Side-chain changes in a minibinder against a bacterial SCP2 domain-containing protein

The target was a bacterial SCP2 domain-containing protein, possibly a single domain of it, with this sequence: MRLSLLLFLLSVKLKMAAKTNEAFQNYIGTIELKILIKTANNRWGRLFVFDKGKVSSIGGANHISDAALVWSDPGSAFSVMLKGTEEASFNAAAKGKLKVEGMAYYIQWFNDAVKIIM

The site centred on its largely hydrophobic N-terminal helix, together with part of a later helix and nearby strands and loops. The starting binder was a 67-residue minibinder with three helices: DEDLEELLQELAEEFFKLMYEISTGGGSPEVIKKFKKVAKKAAKAKKKYYALNGDFDEEDEEEEEEQ

Co-folded model of the target and the binder:
């Protein structure tokens, strides 16, 4: 419930920001990018799709993406996202709880996009 | 169905606001209780959203232990 719900609600906020938040609109521009956030066992995930100023998402872990943020388990993902600090993310990665697949630059780009609406 | 989308937007905003309060202030019992209530409402609204929009999301169904 917690990770899947968090990712779904994040997608709701991102989709609305693409329509109503000028700073967010300027940041994402016309980028075409697919960011997957999932658990390592592929049981939980969501693909975030940025397509020429529009934001959408698709549930599930089985998606082709430009980059993926892979959590060892949903509890670790929820706990680190709740803290929201770079230190928490770094510590999770050091413990093997968090991995990046694909280009890490795209993950940082996504995190910066989320920070605009938080 | 516009009402559902509006409800989801309101619940999403409240969810992340309460999440931020818990992360920064340690969360009072009242804040934690409200967060759990908002999360429950949001989960119900999410289920309804998928039912109405045909979005297949069974791979995202929760089987997490309660915290």
């Amino acid at each position: 419930m917690r990770l899947s719900l968090l990712l779904f609600l994040l997608s709701v906020k991102l989709k609305m920001a693409a329509k109503t938040n000028e700073a967010f609109q300027n940041y994402i521009g016309t980028i075409e990018l697919k960011i997957l956030i999932k658990t390592a066992n592929n049981r939980w995930g969501r693909l975030f799709v940025f397509d020429k100023g529009k934001v959408s998402s698709i549930g599930g872990a089985n998606h082709i993406s430009d980059a993926a943020l892979v959590w060892s388990d949903p509890g670790s993902a929820f706990s680190v996202m709740l803290k929201g600090t770079e230190e928490a993310s770094f510590n999770a990665a050091a413990k093997g709880k968090l991995k990046v697949e694909g280009m890490a630059y795209y993950i940082q780009w996504f995190n910066d996009a989320v920070k605009i609406i938080m | 169905d516009e009402d559902l989308e509006e409800l989801l937007q309101e619940l999403a905003e409240e969810f992340f606001k309460l999440m931020y309060e818990i992360s920064t202030g340690g969360g009072s019992p009242e804040v934690i209780k409200k967060f759990k209530k908002v999360a429950k409402k949001a989960a119900k609204a999410k289920k309804k959203y998928y039912a109405l929009n045909g979005d297949f999301d069974e791979e995202d169904e929760e089987e997490e232990e309660e915290q």

At the outset, the binder's first helix laid A12, F15, F16 and M19 against a surface that included target L6, L9, L10 and V12. Its second helix covered target L5, F8 and F78, and its acidic third helix touched target P74. Each step altered the best design so far. All structures and outcomes here came from computational prediction rather than measurement, and real binding may differ.

The first step combined G26Q and E62D, and predicted binding was about the same. Binder position 26, in a loop, had no stable partner as either residue. In the third helix, E62 had grazed target M1, R2 and W44, and the shorter aspartate still grazed R2 and W44. As after every step without an improvement, the changes were dropped.

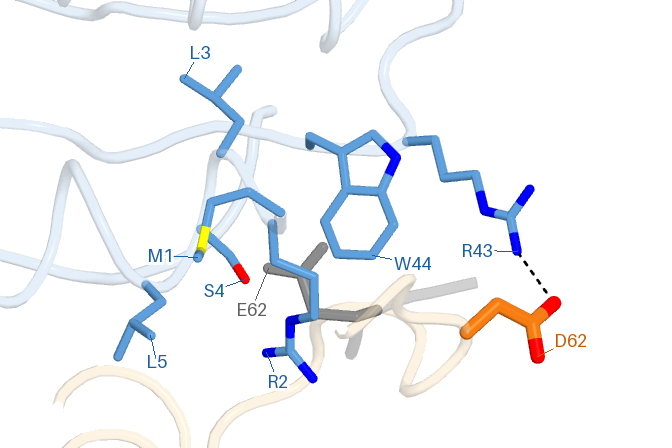
E62D near target M1, R2 and W44, with the old side chain gray, the new one orange and target residues blue. Here and below, any dashes link polar atoms that lie close in one sampled model; some don't hold up in repeat predictions, and the text doesn't count them.

Q9E with E64D had a neutral predicted effect. Glutamate is close to glutamine in size, and at binder position 9 it still rested on target M16. Position 64 left target P74 and only brushed M1, while binder E59 gained contact with target S4 and hydrogen bonds to the backbone of G45 and G60.

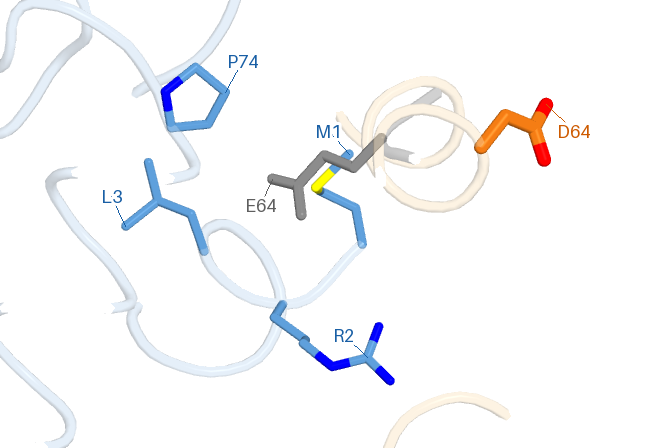
E64D beside target M1, R2, L3 and P74.

The third step, S23G with E58Q and E62D, was level with the start by the score. Glycine at the end of the first helix gave up serine's packing and backbone hydrogen bond with target L82. Binder D62 formed a salt bridge with target R43 and lay against W44, and position 58 remained unengaged. The loss and the gain may have cancelled, or both may have mattered little.

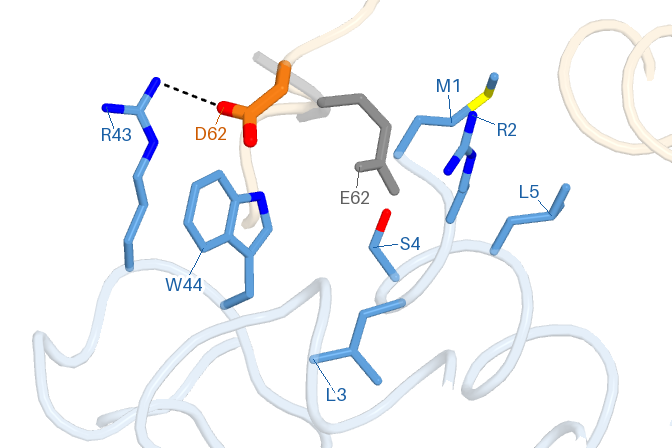
E62D with target R43, W44 and the N-terminal residues.

E13Q and E64K together left predicted binding essentially unchanged. Binder Q13 hydrogen-bonded to target K13, which the glutamate had only skimmed, although binder A12 lost its contact with that lysine. Binder K64 no longer reached target P74, a further sign that this contact was dispensable.

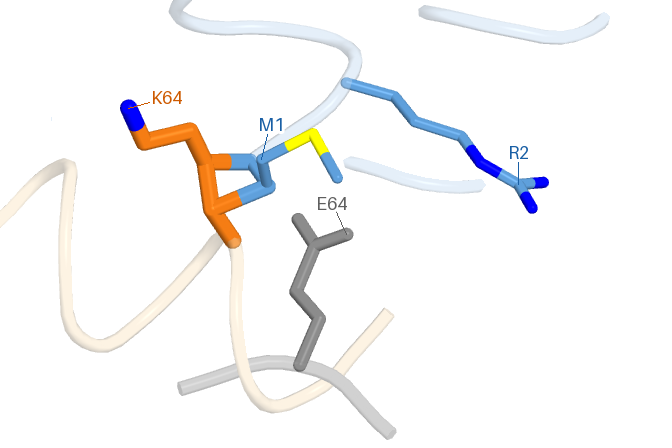
E64K near target M1 and R2, with the old binder overlaid on the new pose.

The fifth step brought in F15Y, E59D and E64R, and predicted binding was stronger. Binder Y15 sat against target L6 and L9, as phenylalanine had, keeping an aromatic ring on the leucines while adding a hydroxyl. Binder D59 came lightly against target W44, and R64 gave up the contact with target P74. These contacts did not explain the gain, and the step alone could not assign it to one change. All three were carried forward.

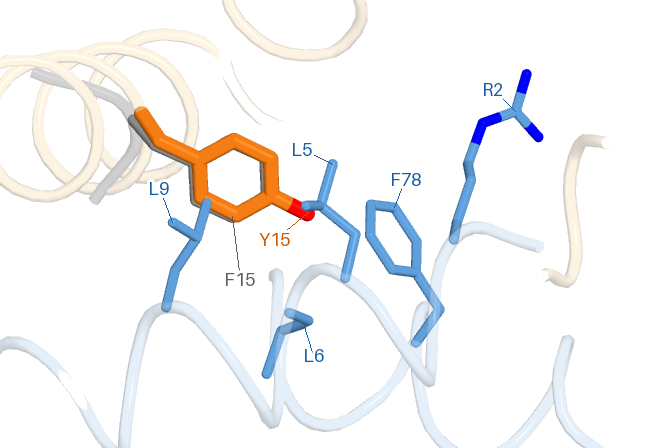
F15Y among target L5, L6, L9 and F78.

Next, S23G with K47R was predicted to boost binding. Glycine reduced the packing of binder position 23 on target L82 to a light touch. In the second helix, K47 had lacked a stable partner, and the arginine lay near target R2, a pairing of like charges that would normally be unfavorable. Elsewhere, binder E58 gained a hydrogen bond to the backbone of target G60, and binder E62 gained one to target S4. The benefit may therefore have been indirect, through a better seated third helix. Both changes joined the best design so far.

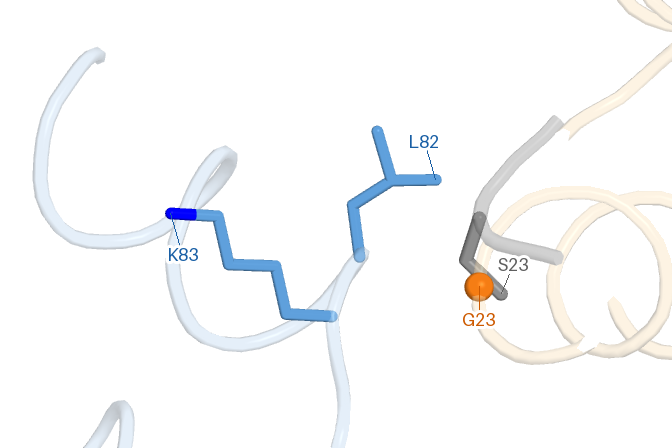
S23G beside target L82 and K83.

With E63D and E65F, in the seventh step, predicted binding held steady. Binder position 63 traded its salt bridge with target R2 for a backbone hydrogen bond to that residue and a hydrogen bond to S4. Phenylalanine at binder position 65 lost the salt bridge with target R43 and found no lasting replacement. Neither charge pair appeared essential.

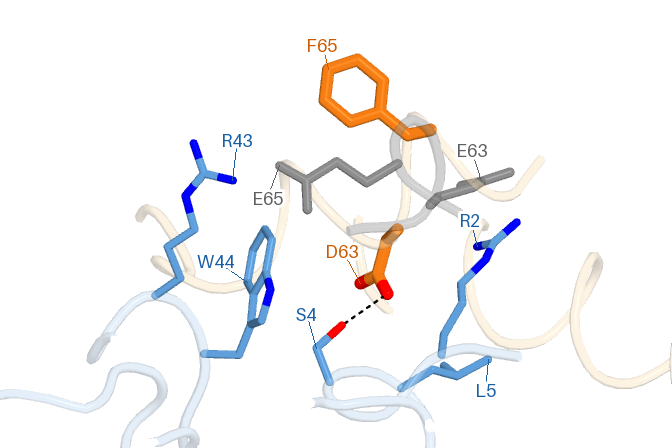
E63D and E65F near target R2, S4, R43 and W44.

The eighth step paired Q9E with K46F and was inferior by the score. Binder E9 kept target M16 and added V12. Binder K46 had lain against target F8, whereas the phenylalanine also met M1, S4 and L5. The binder shifted, parting its F35 from target M1, its A43 from target L5 and its Y50 from target F8. Since Q9E had been tolerated earlier, the likelier cause was a rigid ring displacing the second helix where a flexible lysine had fitted. The pair was discarded.

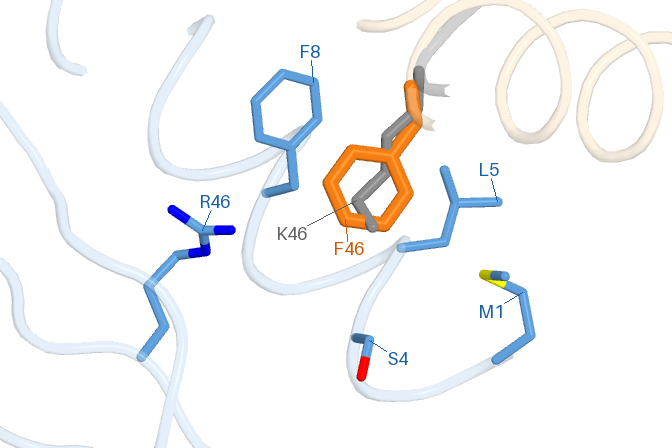
K46F among target M1, S4, L5 and F8.

The predicted effect of F56I with E65F was negligible. Binder position 56, in a loop, made no consistent contact before or after. This time binder F65 settled against target R43 and W44 in place of the salt bridge, while binder D59 and E62 lost contacts near the target's N terminus. A ring at 65 thus seemed tolerated but of no clear use.

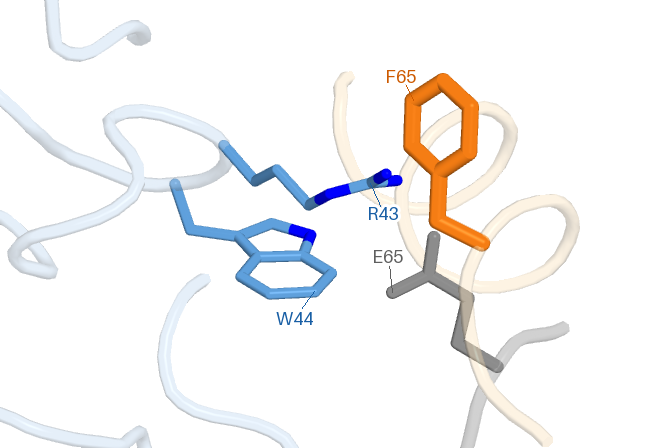
E65F beside target R43 and W44, with the old binder overlaid on the new pose.

The tenth step, E13D with Y20S and E66D, made no appreciable difference to predicted binding. Binder D13 preserved the salt bridge with target K13 despite its shorter reach, and position 20 had no steady partner either way. Position 66 withdrew from target R2 and only grazed M1. Binder E58 and E62 lost their hydrogen bonds to the target backbone, while A12 and M19 gained packing on target K13 and F78, respectively.

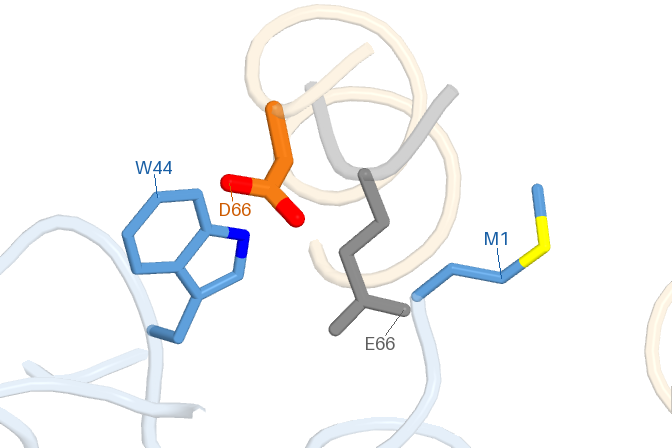
E66D near target M1 and W44, with the old binder overlaid on the new pose.

When Y15F was combined with E66D, predicted binding was weaker. The ring at binder position 15 still met target L6 and L9, D66 lost target R2, and binder E58 and E62 again lost their bonds to the target backbone. Both E66D and those losses had been tolerated in the previous step, which pointed to the missing hydroxyl. That reading agreed with the fifth step, although no contact showed what the hydroxyl contributed. Y15 and E66 were retained.

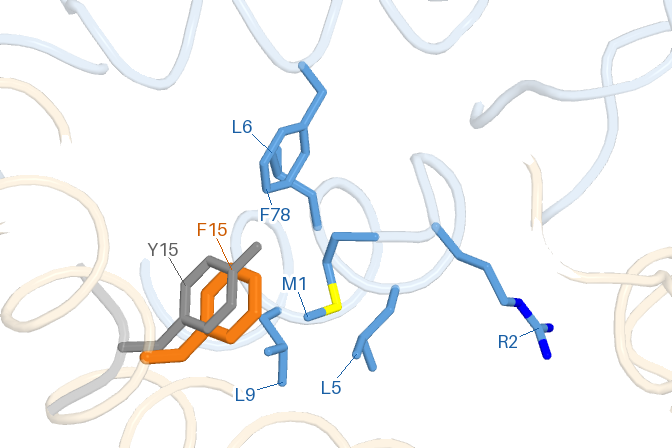
Y15F among target L5, L6, L9 and F78.

D3E, E62D and E65A gave a design comparable by the score to the best so far. Binder position 3 stayed off the interface. Shortening E62 removed its hydrogen bonds to target L3 and S4, and alanine at 65 could not pair with target R43. Meanwhile binder D59 found target W44 and G45, and binder E63 bonded to target S4, suggesting that neighboring acids could stand in for one another.

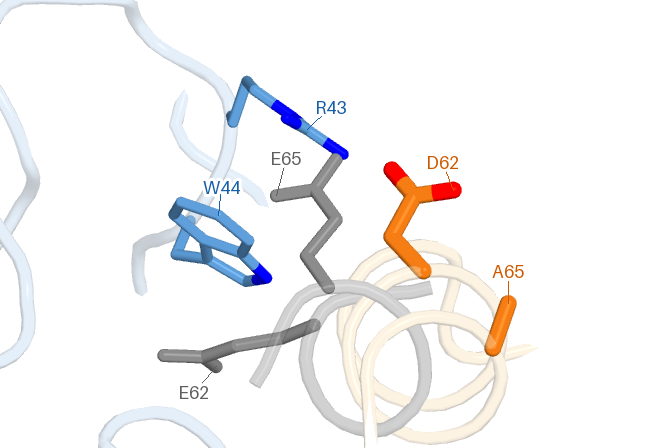
E62D and E65A near target R43 and W44, with the old binder overlaid on the new pose.

The thirteenth step, F16S with A39W, was predicted to diminish binding greatly. Binder F16 had nestled among target L6, L9, L10, K13 and M118, whereas the small, polar serine offered only a hydrogen bond to K13. In the second helix, A39 had scarcely reached target L5, and tryptophan pressed on both M1 and L5. Binder A12, M19 and F35 lost contact with target V12, M81 and M1, respectively. Uncovering the hydrophobic patch was probably costly, but crowding by the tryptophan could also have contributed. Neither change was kept.

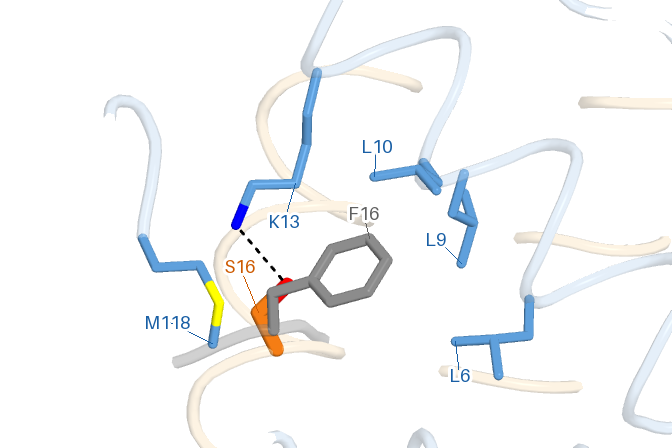
F16S among target L6, L9, L10, K13 and M118.

For F35H with E65D, the predicted effect was negative. Binder F35 had rested on target M1 and F78, and the smaller, more polar histidine kept only a faint contact with F78. Binder position 65 switched its salt bridge from target R43 to R2. Because 65 had tolerated more drastic replacements, the lost hydrophobic packing at 35 was the more plausible cause. This design was set aside.

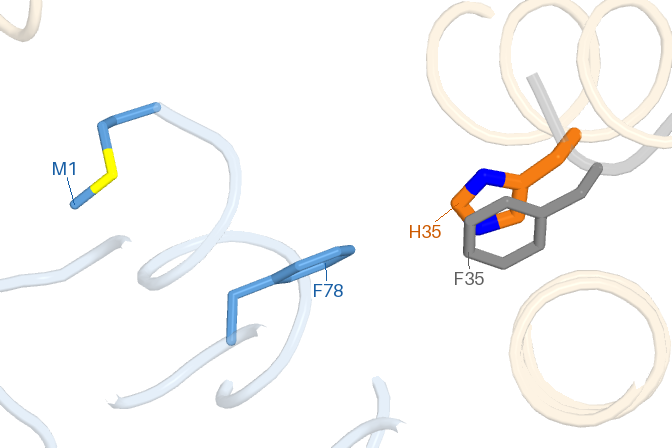
F35H beside target M1 and F78.

E13N with D59E left predicted binding much as it was. Binder N13 replaced the salt bridge to target K13 with a hydrogen bond, so a charge there seemed unnecessary. Binder position 59 exchanged its backbone hydrogen bond to target R2 and its packing on S4 for glancing contacts around S4, W44 and G60.

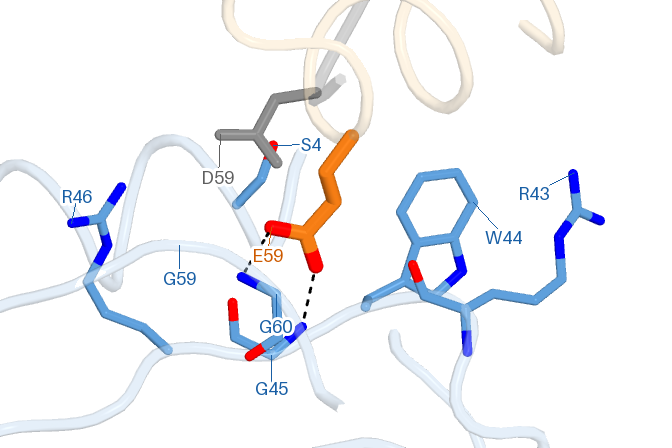
D59E near target S4, R43, W44 and G60.

F35V and E58R together made predicted binding weaker. Valine at binder position 35 kept target M1 but no longer reached F78, and R58 lost the glutamate's hydrogen bond to the backbone of target G60. The first helix also repacked, with binder M19 moving from target L6 and M81 to F78 and binder I22 leaving target L82. The G60 bond had been lost before without penalty, so the result, like that with histidine, suggested a need for a large nonpolar side chain at 35. The charge reversal at 58 could not be excluded, and both changes were dropped.

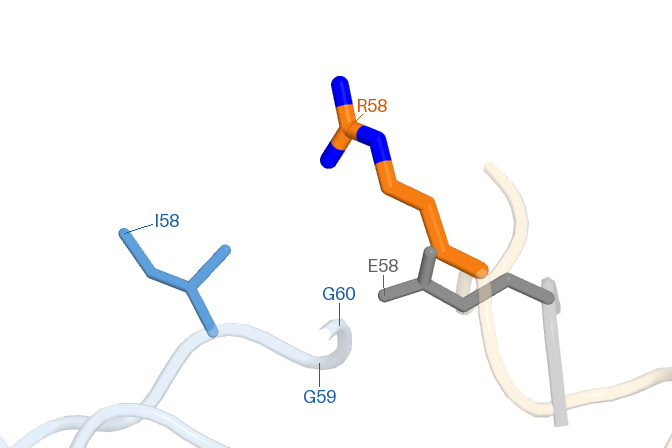
E58R near target I58, G59 and G60, with the old binder overlaid on the new pose.

The best design overall came from the sixth step. It carried F15Y, S23G, K47R, E59D and E64R and was superior to the start by the score: DEDLEELLQELAEEYFKLMYEIGTGGGSPEVIKKFKKVAKKAAKAKRKYYALNGDFDEDDEEEREEQ

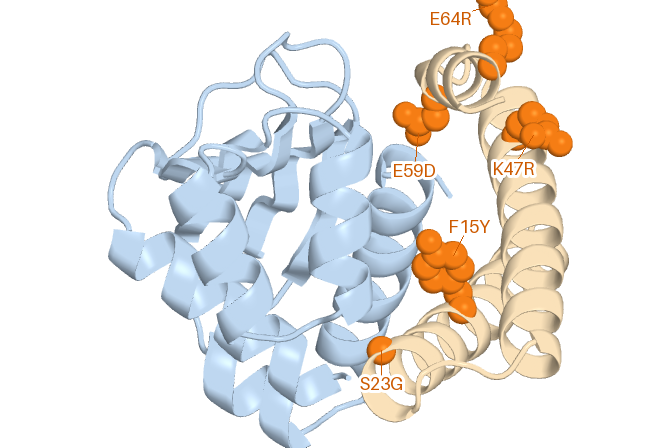
The whole final complex, with the target pale blue, the binder pale orange and the side chains that differ from the start as orange spheres.

Against this target, the predictions favored close hydrophobic cover of the N-terminal helix and the adjoining patch around target F78 and L82. The best supported binder residues, though each was inferred from combined changes, were tyrosine at 15 over target L6 and L9, phenylalanine at 16 among the target's leucines and M118, and phenylalanine at 35 against target M1 and F78. Around them, the model placed the binder's small A12, A42 and A43 against the helix, its M19 on target L6, M81 and L82, and its L8, K46, Y49 and Y50 around target F8. Binder G23 and R47 were favored as a pair.

Binder position 13 accepted either an acid or an amide facing target K13, and the acidic third helix could rearrange its contacts near target R2, S4, R43 and W44 with little predicted consequence. The predictions argued against small or polar replacements for the rings at 16 and 35, against removing the hydroxyl at 15, and against a bulky ring at 46 or, less certainly, at 39, where the second helix already lay close to the target.